Engineer: The target is an Hpt domain-containing protein: MPDSINTQMVNDLKELMEDDFSILLETFISDANARLEDLQSAITNNDAEQLKQVAHAFKGSSANLGASKLSEICFSLENLGRESKLENAPAIYAELATEYHAVREYFTSLL

The starting binder is a nanobody, numbered sequentially along its chain: QVQLQESGGGLVQPGGSLRLSCAASGTDFGFQVAGWYRQAPGKERELVASIIFDSYKKYAESVEGRFTISRDNVKNTLYLQMNSLKPEDTAMYYCRDELTGSWGQGTQVTVSS

A model of the two together, with the target as the first chain:
Amino acid sequence: MPDSINTQMVNDLKELMEDDFSILLETFISDANARLEDLQSAITNNDAEQLKQVAHAFKGSSANLGASKLSEICFSLENLGRESKLENAPAIYAELATEYHAVREYFTSLL
Amino acid sequence: QVQLQESGGGLVQPGGSLRLSCAASGTDFGFQVAGWYRQAPGKERELVASIIFDSYKKYAESVEGRFTISRDNVKNTLYLQMNSLKPEDTAMYYCRDELTGSWGQGTQVTVSS
Repeated sequence: MPDSINTQMVNDLKELMEDDFSILLETFISDANARLEDLQSAITNNDAEQLKQVAHAFKGSSANLGASKLSEICFSLENLGRESKLENAPAIYAELATEYHAVREYFTSLL
Repeated sequence: QVQLQESGGGLVQPGGSLRLSCAASGTDFGFQVAGWYRQAPGKERELVASIIFDSYKKYAESVEGRFTISRDNVKNTLYLQMNSLKPEDTAMYYCRDELTGSWGQGTQVTVSS
């Protein structure tokens, strides 16, 4: 997981945010949990627009916290939504969930 | 380097509404942690509203219930919807991207009869 997370970027954020760092990570986790549910619902309902929009937001928050691999997987889901090619979305969602749980475990260890 | 530009200020009557916008350039994902600040003449700049990602929003007591902060990730733009404006809301309003430390140049809001 160290190569999937830019730990220097995370350390820089901790220094920048000071007392608000835990709020930053907790908010990321809370939003991410909701987004995973929304992504699954979008796939189940064949809702390409919802898949695109939720994946885009998750990509942004992941990138800004140094979770580069998570962000790349979000980009893949975003593209599937943009192109309305949802037949491959379940496999990419499974990959996303696996990576998110690793990221969540790491971020939780910093709290 | 992130550049921020506010717009949407102006003169409005008490009870009116304005929507401020702050556009970010030089980044694809601005405003992940961001805020709106204001500074009235002779006063210190104060935080009005802040946002972390989508779900954490905090407001100054004087504006709670009247102002709403939001962000459009696609347009890379931060917003402040200001309703039920009062003369004491008159100030220069600034956006800030808290992760980069960047400030906008400010947009004037004047609430007067």

Analyst: Every structure and every effect on binding here comes from computation, not experiment.

Engineer: True or false: Phe53Val with Ser55Tyr, in the binder's CDR2, weakens binding.

Analyst: True, predicted binding is far weaker. In the starting design, our incumbent, Phe53 packs against target Leu24, Thr27, Phe28, Ser61 and Leu65, while Ser55 hydrogen-bonds to target Asp31. The variant has no reliable pose, and neither edit can be blamed alone.

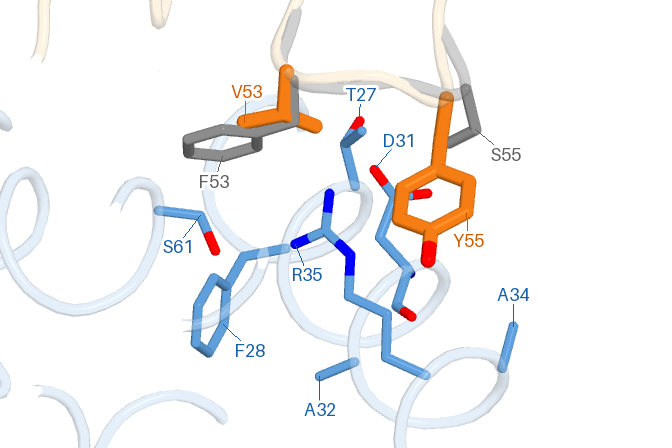
Phe53Val and Ser55Tyr overlaid on the incumbent's pose near target Phe28 and Asp31, with old side chains gray, new ones orange and target residues blue. These views use one predicted model apiece and draw its polar contacts as dashes; only those that persist from model to model count as bonds in the text.

Engineer: Is binding impaired by Ser55Asn alone?

Analyst: Yes, it is predicted to suffer. Asparagine can also donate a hydrogen bond, so serine's shorter reach may suit target Asp31 better, though the new contacts are uncertain.

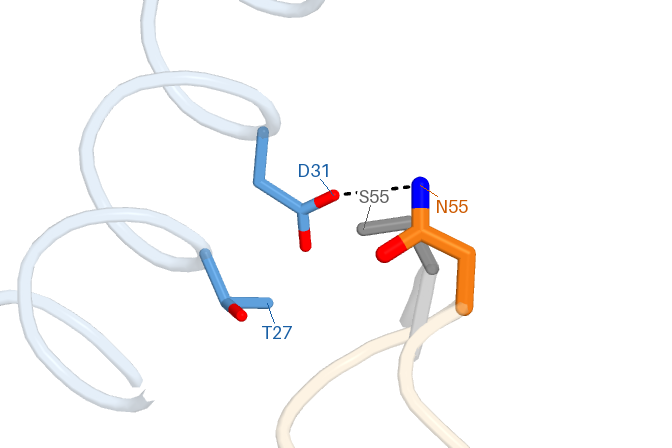
Ser55Asn beside target Thr27 and Asp31.

Engineer: Is Phe53Ile with Asp54Leu likely to be harmful?

Analyst: Yes, the predicted harm is large. Binder Asp54 forms a salt bridge with target Arg35 and a backbone hydrogen bond to target Asp31, whose like charge lies close. The variant can't be placed confidently, but leucine cannot form that bridge, and the neighbouring aromatic ring goes too.

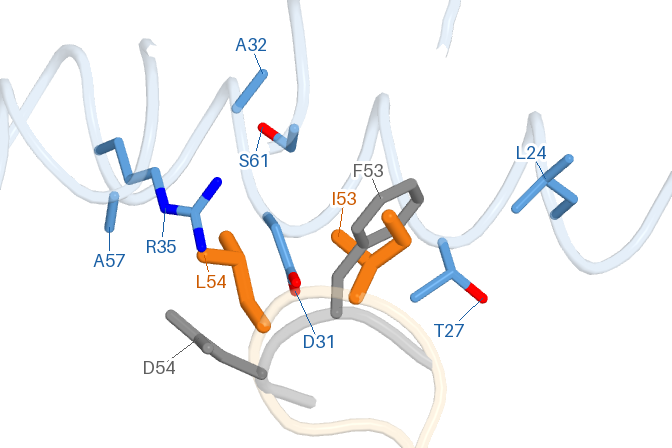
Phe53Ile and Asp54Leu overlaid on the incumbent's pose near target Leu24, Asp31 and Arg35.

Engineer: True or false: Ile52Leu with Tyr56Asp makes a weaker binder.

Analyst: True, far weaker in the prediction. Both original CDR2 residues rest on target Ile23 and Thr27, and Ile52 also reaches target Leu24. No dependable pose emerges, but a carboxylate plausibly suits this largely nonpolar helical surface poorly.

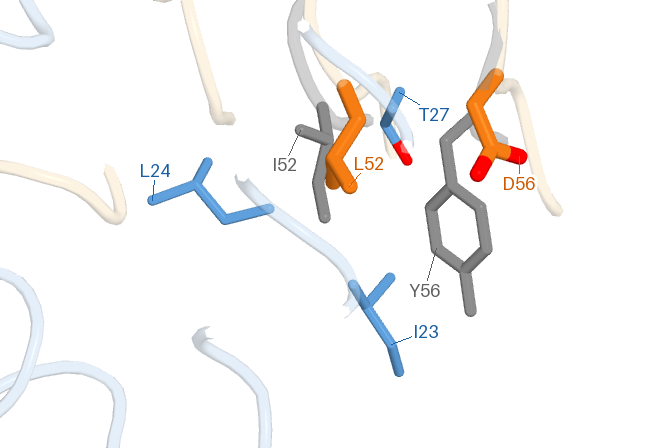
Ile52Leu and Tyr56Asp beside target Ile23, Leu24 and Thr27.

Engineer: Does Leu99Ile, in CDR3, impair binding?

Analyst: Yes, modelled binding drops. Leu99 lies against target Asn64. Isoleucine is the same size but branches nearer the backbone, so shape may matter, although its placement is unresolved.

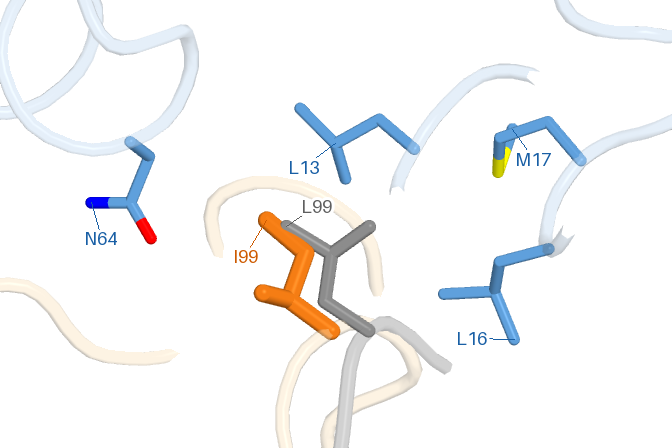
Leu99Ile among target Leu13, Leu16, Met17 and Asn64.

Engineer: Are Asp54Tyr and Tyr56Pro likely to hurt together?

Analyst: Yes, weaker binding is expected. They remove the charge that pairs with target Arg35 and the ring that covers target Ile23 and Thr27. Proline might also distort CDR2, but there is no trustworthy pose to check.

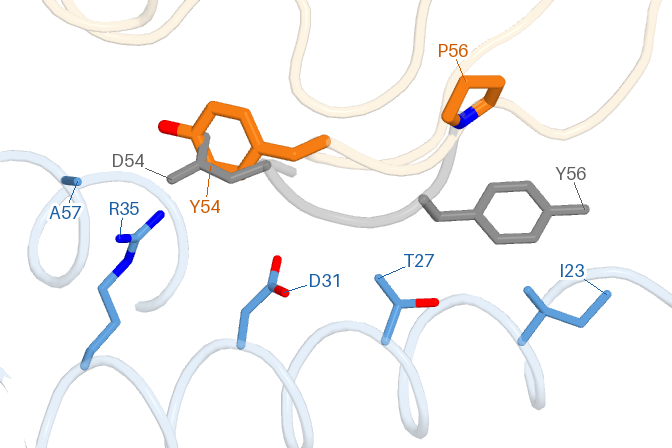
Asp54Tyr and Tyr56Pro near target Ile23, Thr27, Asp31 and Arg35.

Engineer: True or false: Leu99Gly weakens binding.

Analyst: True, computed binding weakens. Glycine leaves no side chain to meet target Asn64 and makes the backbone more flexible. Either could matter, and the bound arrangement is uncertain.

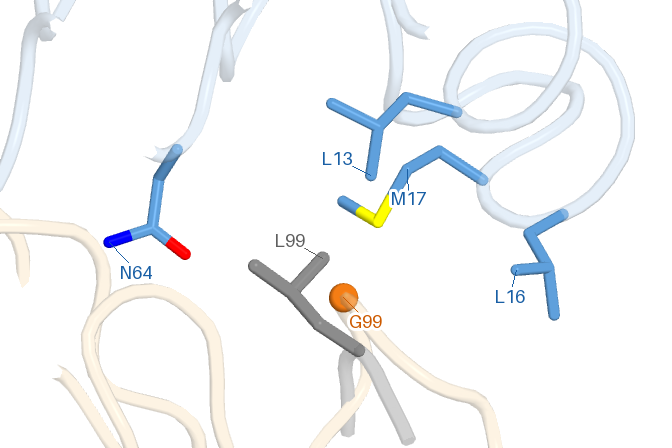
Leu99Gly near target Leu13, Leu16, Met17 and Asn64.

Engineer: Is binding impaired by Phe29Ile with Asp54Asn?

Analyst: Yes, according to the prediction. Phe29, in CDR1, lies against target Lys59 and Gly60, where glycine's lack of a side chain may let a flat ring approach the helix. This variant gives up both that ring and the charge facing target Arg35, and yields no clear pose.

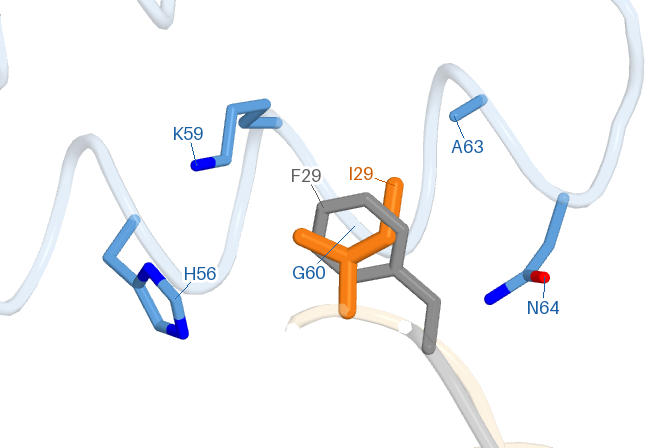
Phe29Ile beside target His56, Lys59 and Gly60.

Engineer: Is Val33Leu likely to be harmful?

Analyst: Yes, predicted binding falls sharply. Val33, in CDR1, touches target Met17. A longer side chain may fit less well there, but without a reliable pose the size of the loss is unexplained.

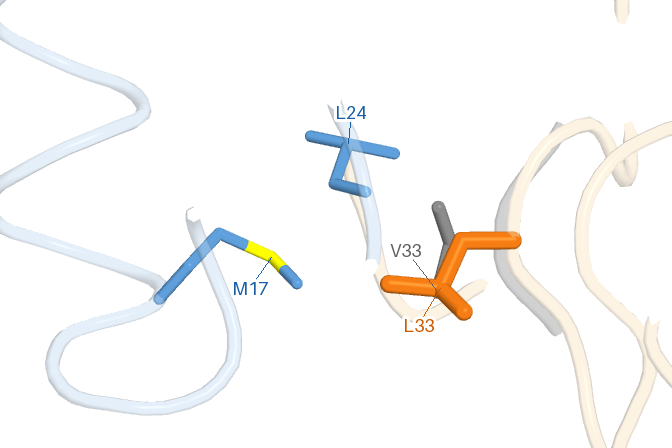
Val33Leu beside target Met17 and Leu24.

Engineer: True or false: Leu99Val makes a weaker binder.

Analyst: True, it is modelled as weaker, with no settled pose. Valine, isoleucine and glycine all fall short, suggesting that leucine's reach and shape suit the surface at target Asn64.

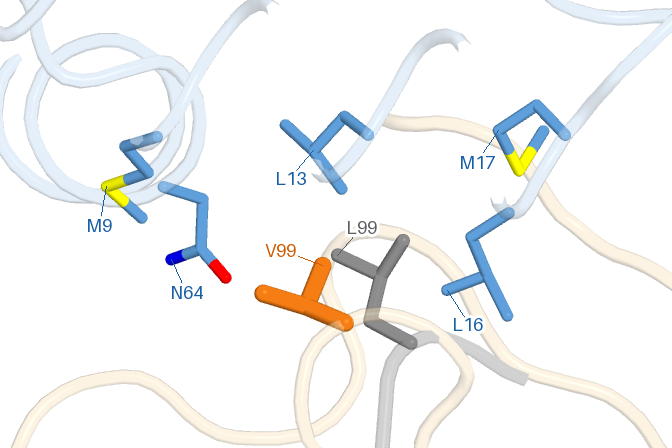
Leu99Val near target Met9, Leu13, Met17 and Asn64.

Engineer: Does Val33Met with Leu99Phe impair binding?

Analyst: Yes, predicted binding declines. Both edits enlarge nonpolar side chains, at the contacts with target Met17 and Asn64 respectively. Extra bulk doesn't appear to help, though where it goes is unclear. The starting design remains the incumbent.

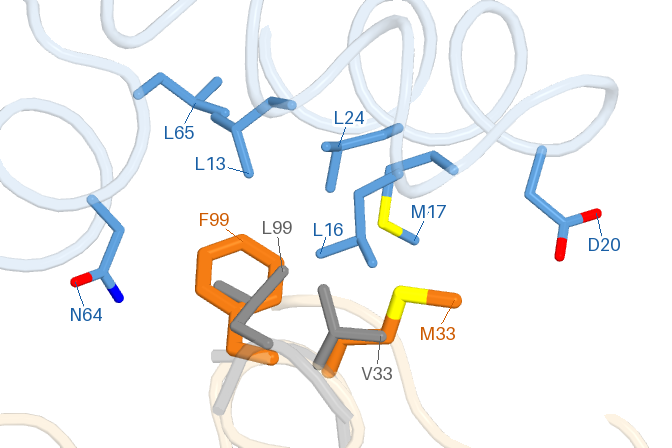
Val33Met and Leu99Phe near target Met17, Leu24 and Asn64.

Engineer: Is Phe29Asn with Phe53Ser likely to do harm?

Analyst: Yes, a large loss of binding is predicted. Small polar groups replace the rings lying against target Lys59 and Gly60 and the patch around target Leu24 and Phe28. Lost nonpolar burial is a reasonable inference, though the new contacts are unknown.

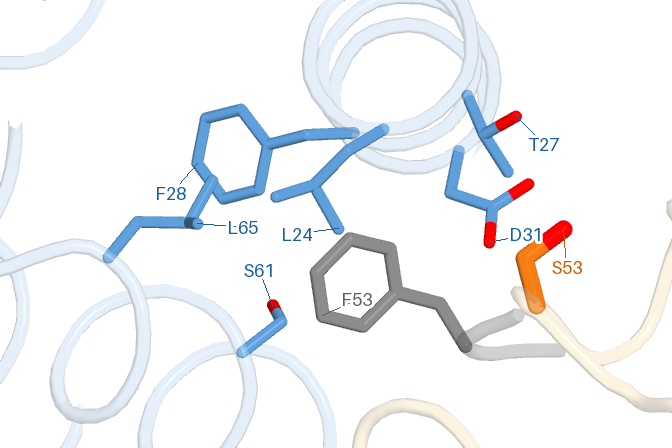
Phe53Ser overlaid on the incumbent's pose near target Leu24, Phe28 and Leu65.

Engineer: True or false: Glu98Lys, in CDR3, weakens binding.

Analyst: False, predicted binding strengthens. Glu98 only grazes target Leu16, whereas Lys98 packs against target Leu16 and Met17. Lysine's longer hydrocarbon stem can probably lie along these nonpolar residues while keeping its charge exposed. This variant becomes the incumbent.

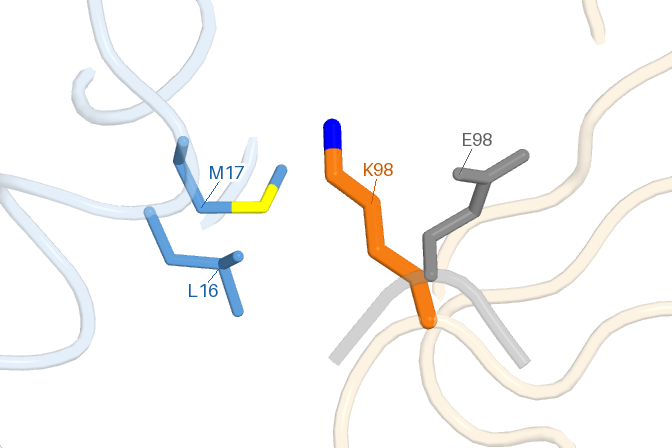
Glu98Lys beside target Leu16 and Met17.

Engineer: With Lys98 carried forward, is binding impaired by Asp28Glu with Phe53Val?

Analyst: Not at all; it is predicted to be greatly enhanced. In CDR1, Asp28 scarcely reaches target His56, while Glu28, a methylene longer, forms a salt bridge with target Lys59. Val53 keeps phenylalanine's contacts with target Thr27 and Phe28, gives up Leu24, Ser61 and Leu65, and adds Asp31. Elsewhere, binder Phe29 gains a backbone hydrogen bond to target Asn64, and binder Gln32 now meets target Ser61.

Engineer: Which edit deserves the credit?

Analyst: Neither is isolated. A smaller residue at 53 and a new salt bridge may let the loops settle differently. Phe53Val fares badly alongside Ser55Tyr in the starting design, so its context seems to matter. Both edits join Lys98 in the new incumbent.

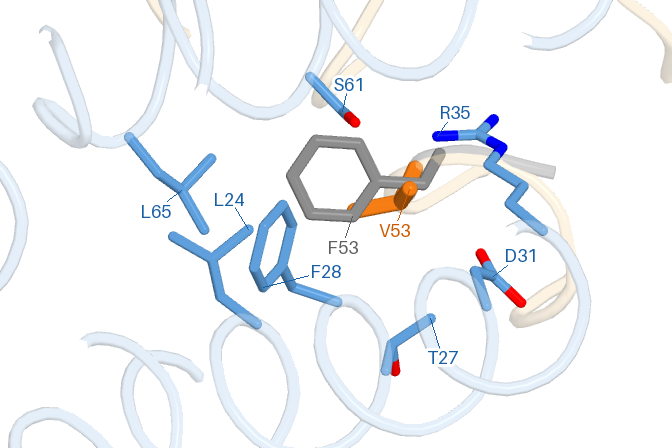
Phe53Val among target Leu24, Thr27, Phe28 and Asp31.

Engineer: Is Phe29Asp with Val33Met likely to be harmful?

Analyst: Yes, much weaker binding is expected. In the incumbent, Phe29 covers target His56, Lys59 and Gly60. Asp29 retains only Gly60 and the backbone hydrogen bond to target Asn64. Met33 still touches target Met17 and adds Asp20, but binder Lys98 loses its contact with Met17. Both the missing ring and competition for that methionine could contribute.

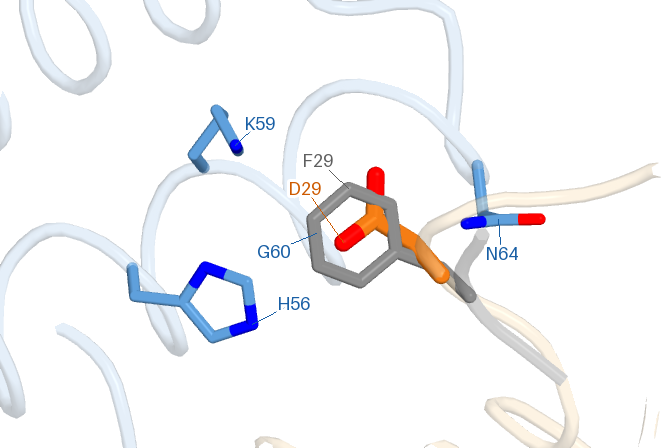
Phe29Asp beside target His56, Lys59, Gly60 and Asn64.

Engineer: True or false: Phe29Tyr with Ser55Thr makes a weaker binder.

Analyst: True, it is computed to bind less well than the incumbent. Tyr29 keeps most of phenylalanine's contacts, trades target His56 for Ala63 and hydrogen-bonds to target Lys59. Meanwhile, binder Glu28 loses its salt bridge to that lysine, perhaps displaced by the new hydroxyl. Thr55 preserves serine's hydrogen bonding to target Asp31 and adds packing there, but its own effect can't be separated.

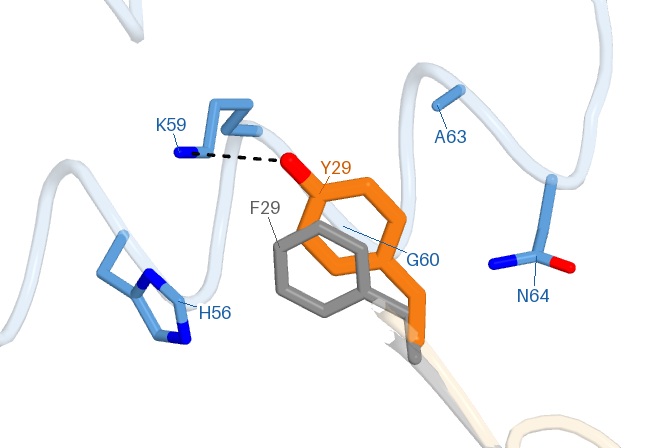
Phe29Tyr beside target His56, Lys59, Ala63 and Asn64.

Engineer: Which design is best overall?

Analyst: The one carrying Asp28Glu, Phe53Val and Glu98Lys, which has a confidently modelled interface and far better predicted binding than the start: QVQLQESGGGLVQPGGSLRLSCAASGTEFGFQVAGWYRQAPGKERELVASIIVDSYKKYAESVEGRFTISRDNVKNTLYLQMNSLKPEDTAMYYCRDKLTGSWGQGTQVTVSS

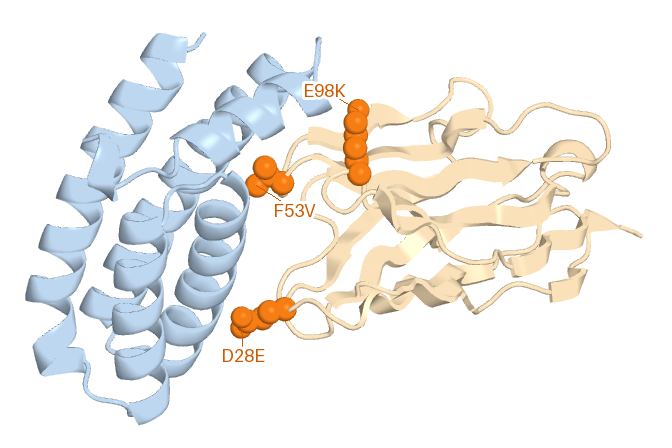
The final complex, with the target pale blue, the binder pale orange and side chains that differ from the start as orange spheres.

Engineer: What does this target want from a binder?

Analyst: The predictions favor close packing against its helices, supported by salt bridges. In CDR1, that means glutamate at 28 to reach target Lys59, phenylalanine at 29 over target His56, Lys59 and Gly60, and compact valine at 33 against target Met17. Binder Gln32 touches target Ser61 and Asn64 but is never varied.

In CDR2, they favor isoleucine at 52 and tyrosine at 56 along target Ile23, Leu24 and Thr27, aspartate at 54 for target Arg35, and a small hydrogen-bonding serine at 55 for target Asp31. Valine at 53 is supported only in the company of Glu28 and Lys98. In CDR3, they favor lysine at 98 against target Met17 and leucine at 99 against target Asn64.

They disfavor leucine at 33, asparagine at 55, and shorter or differently branched residues at 99. Less certainly, since those edits come in pairs, they also disfavor replacing the binder's Phe29 or Tyr56, or removing the charge at 54.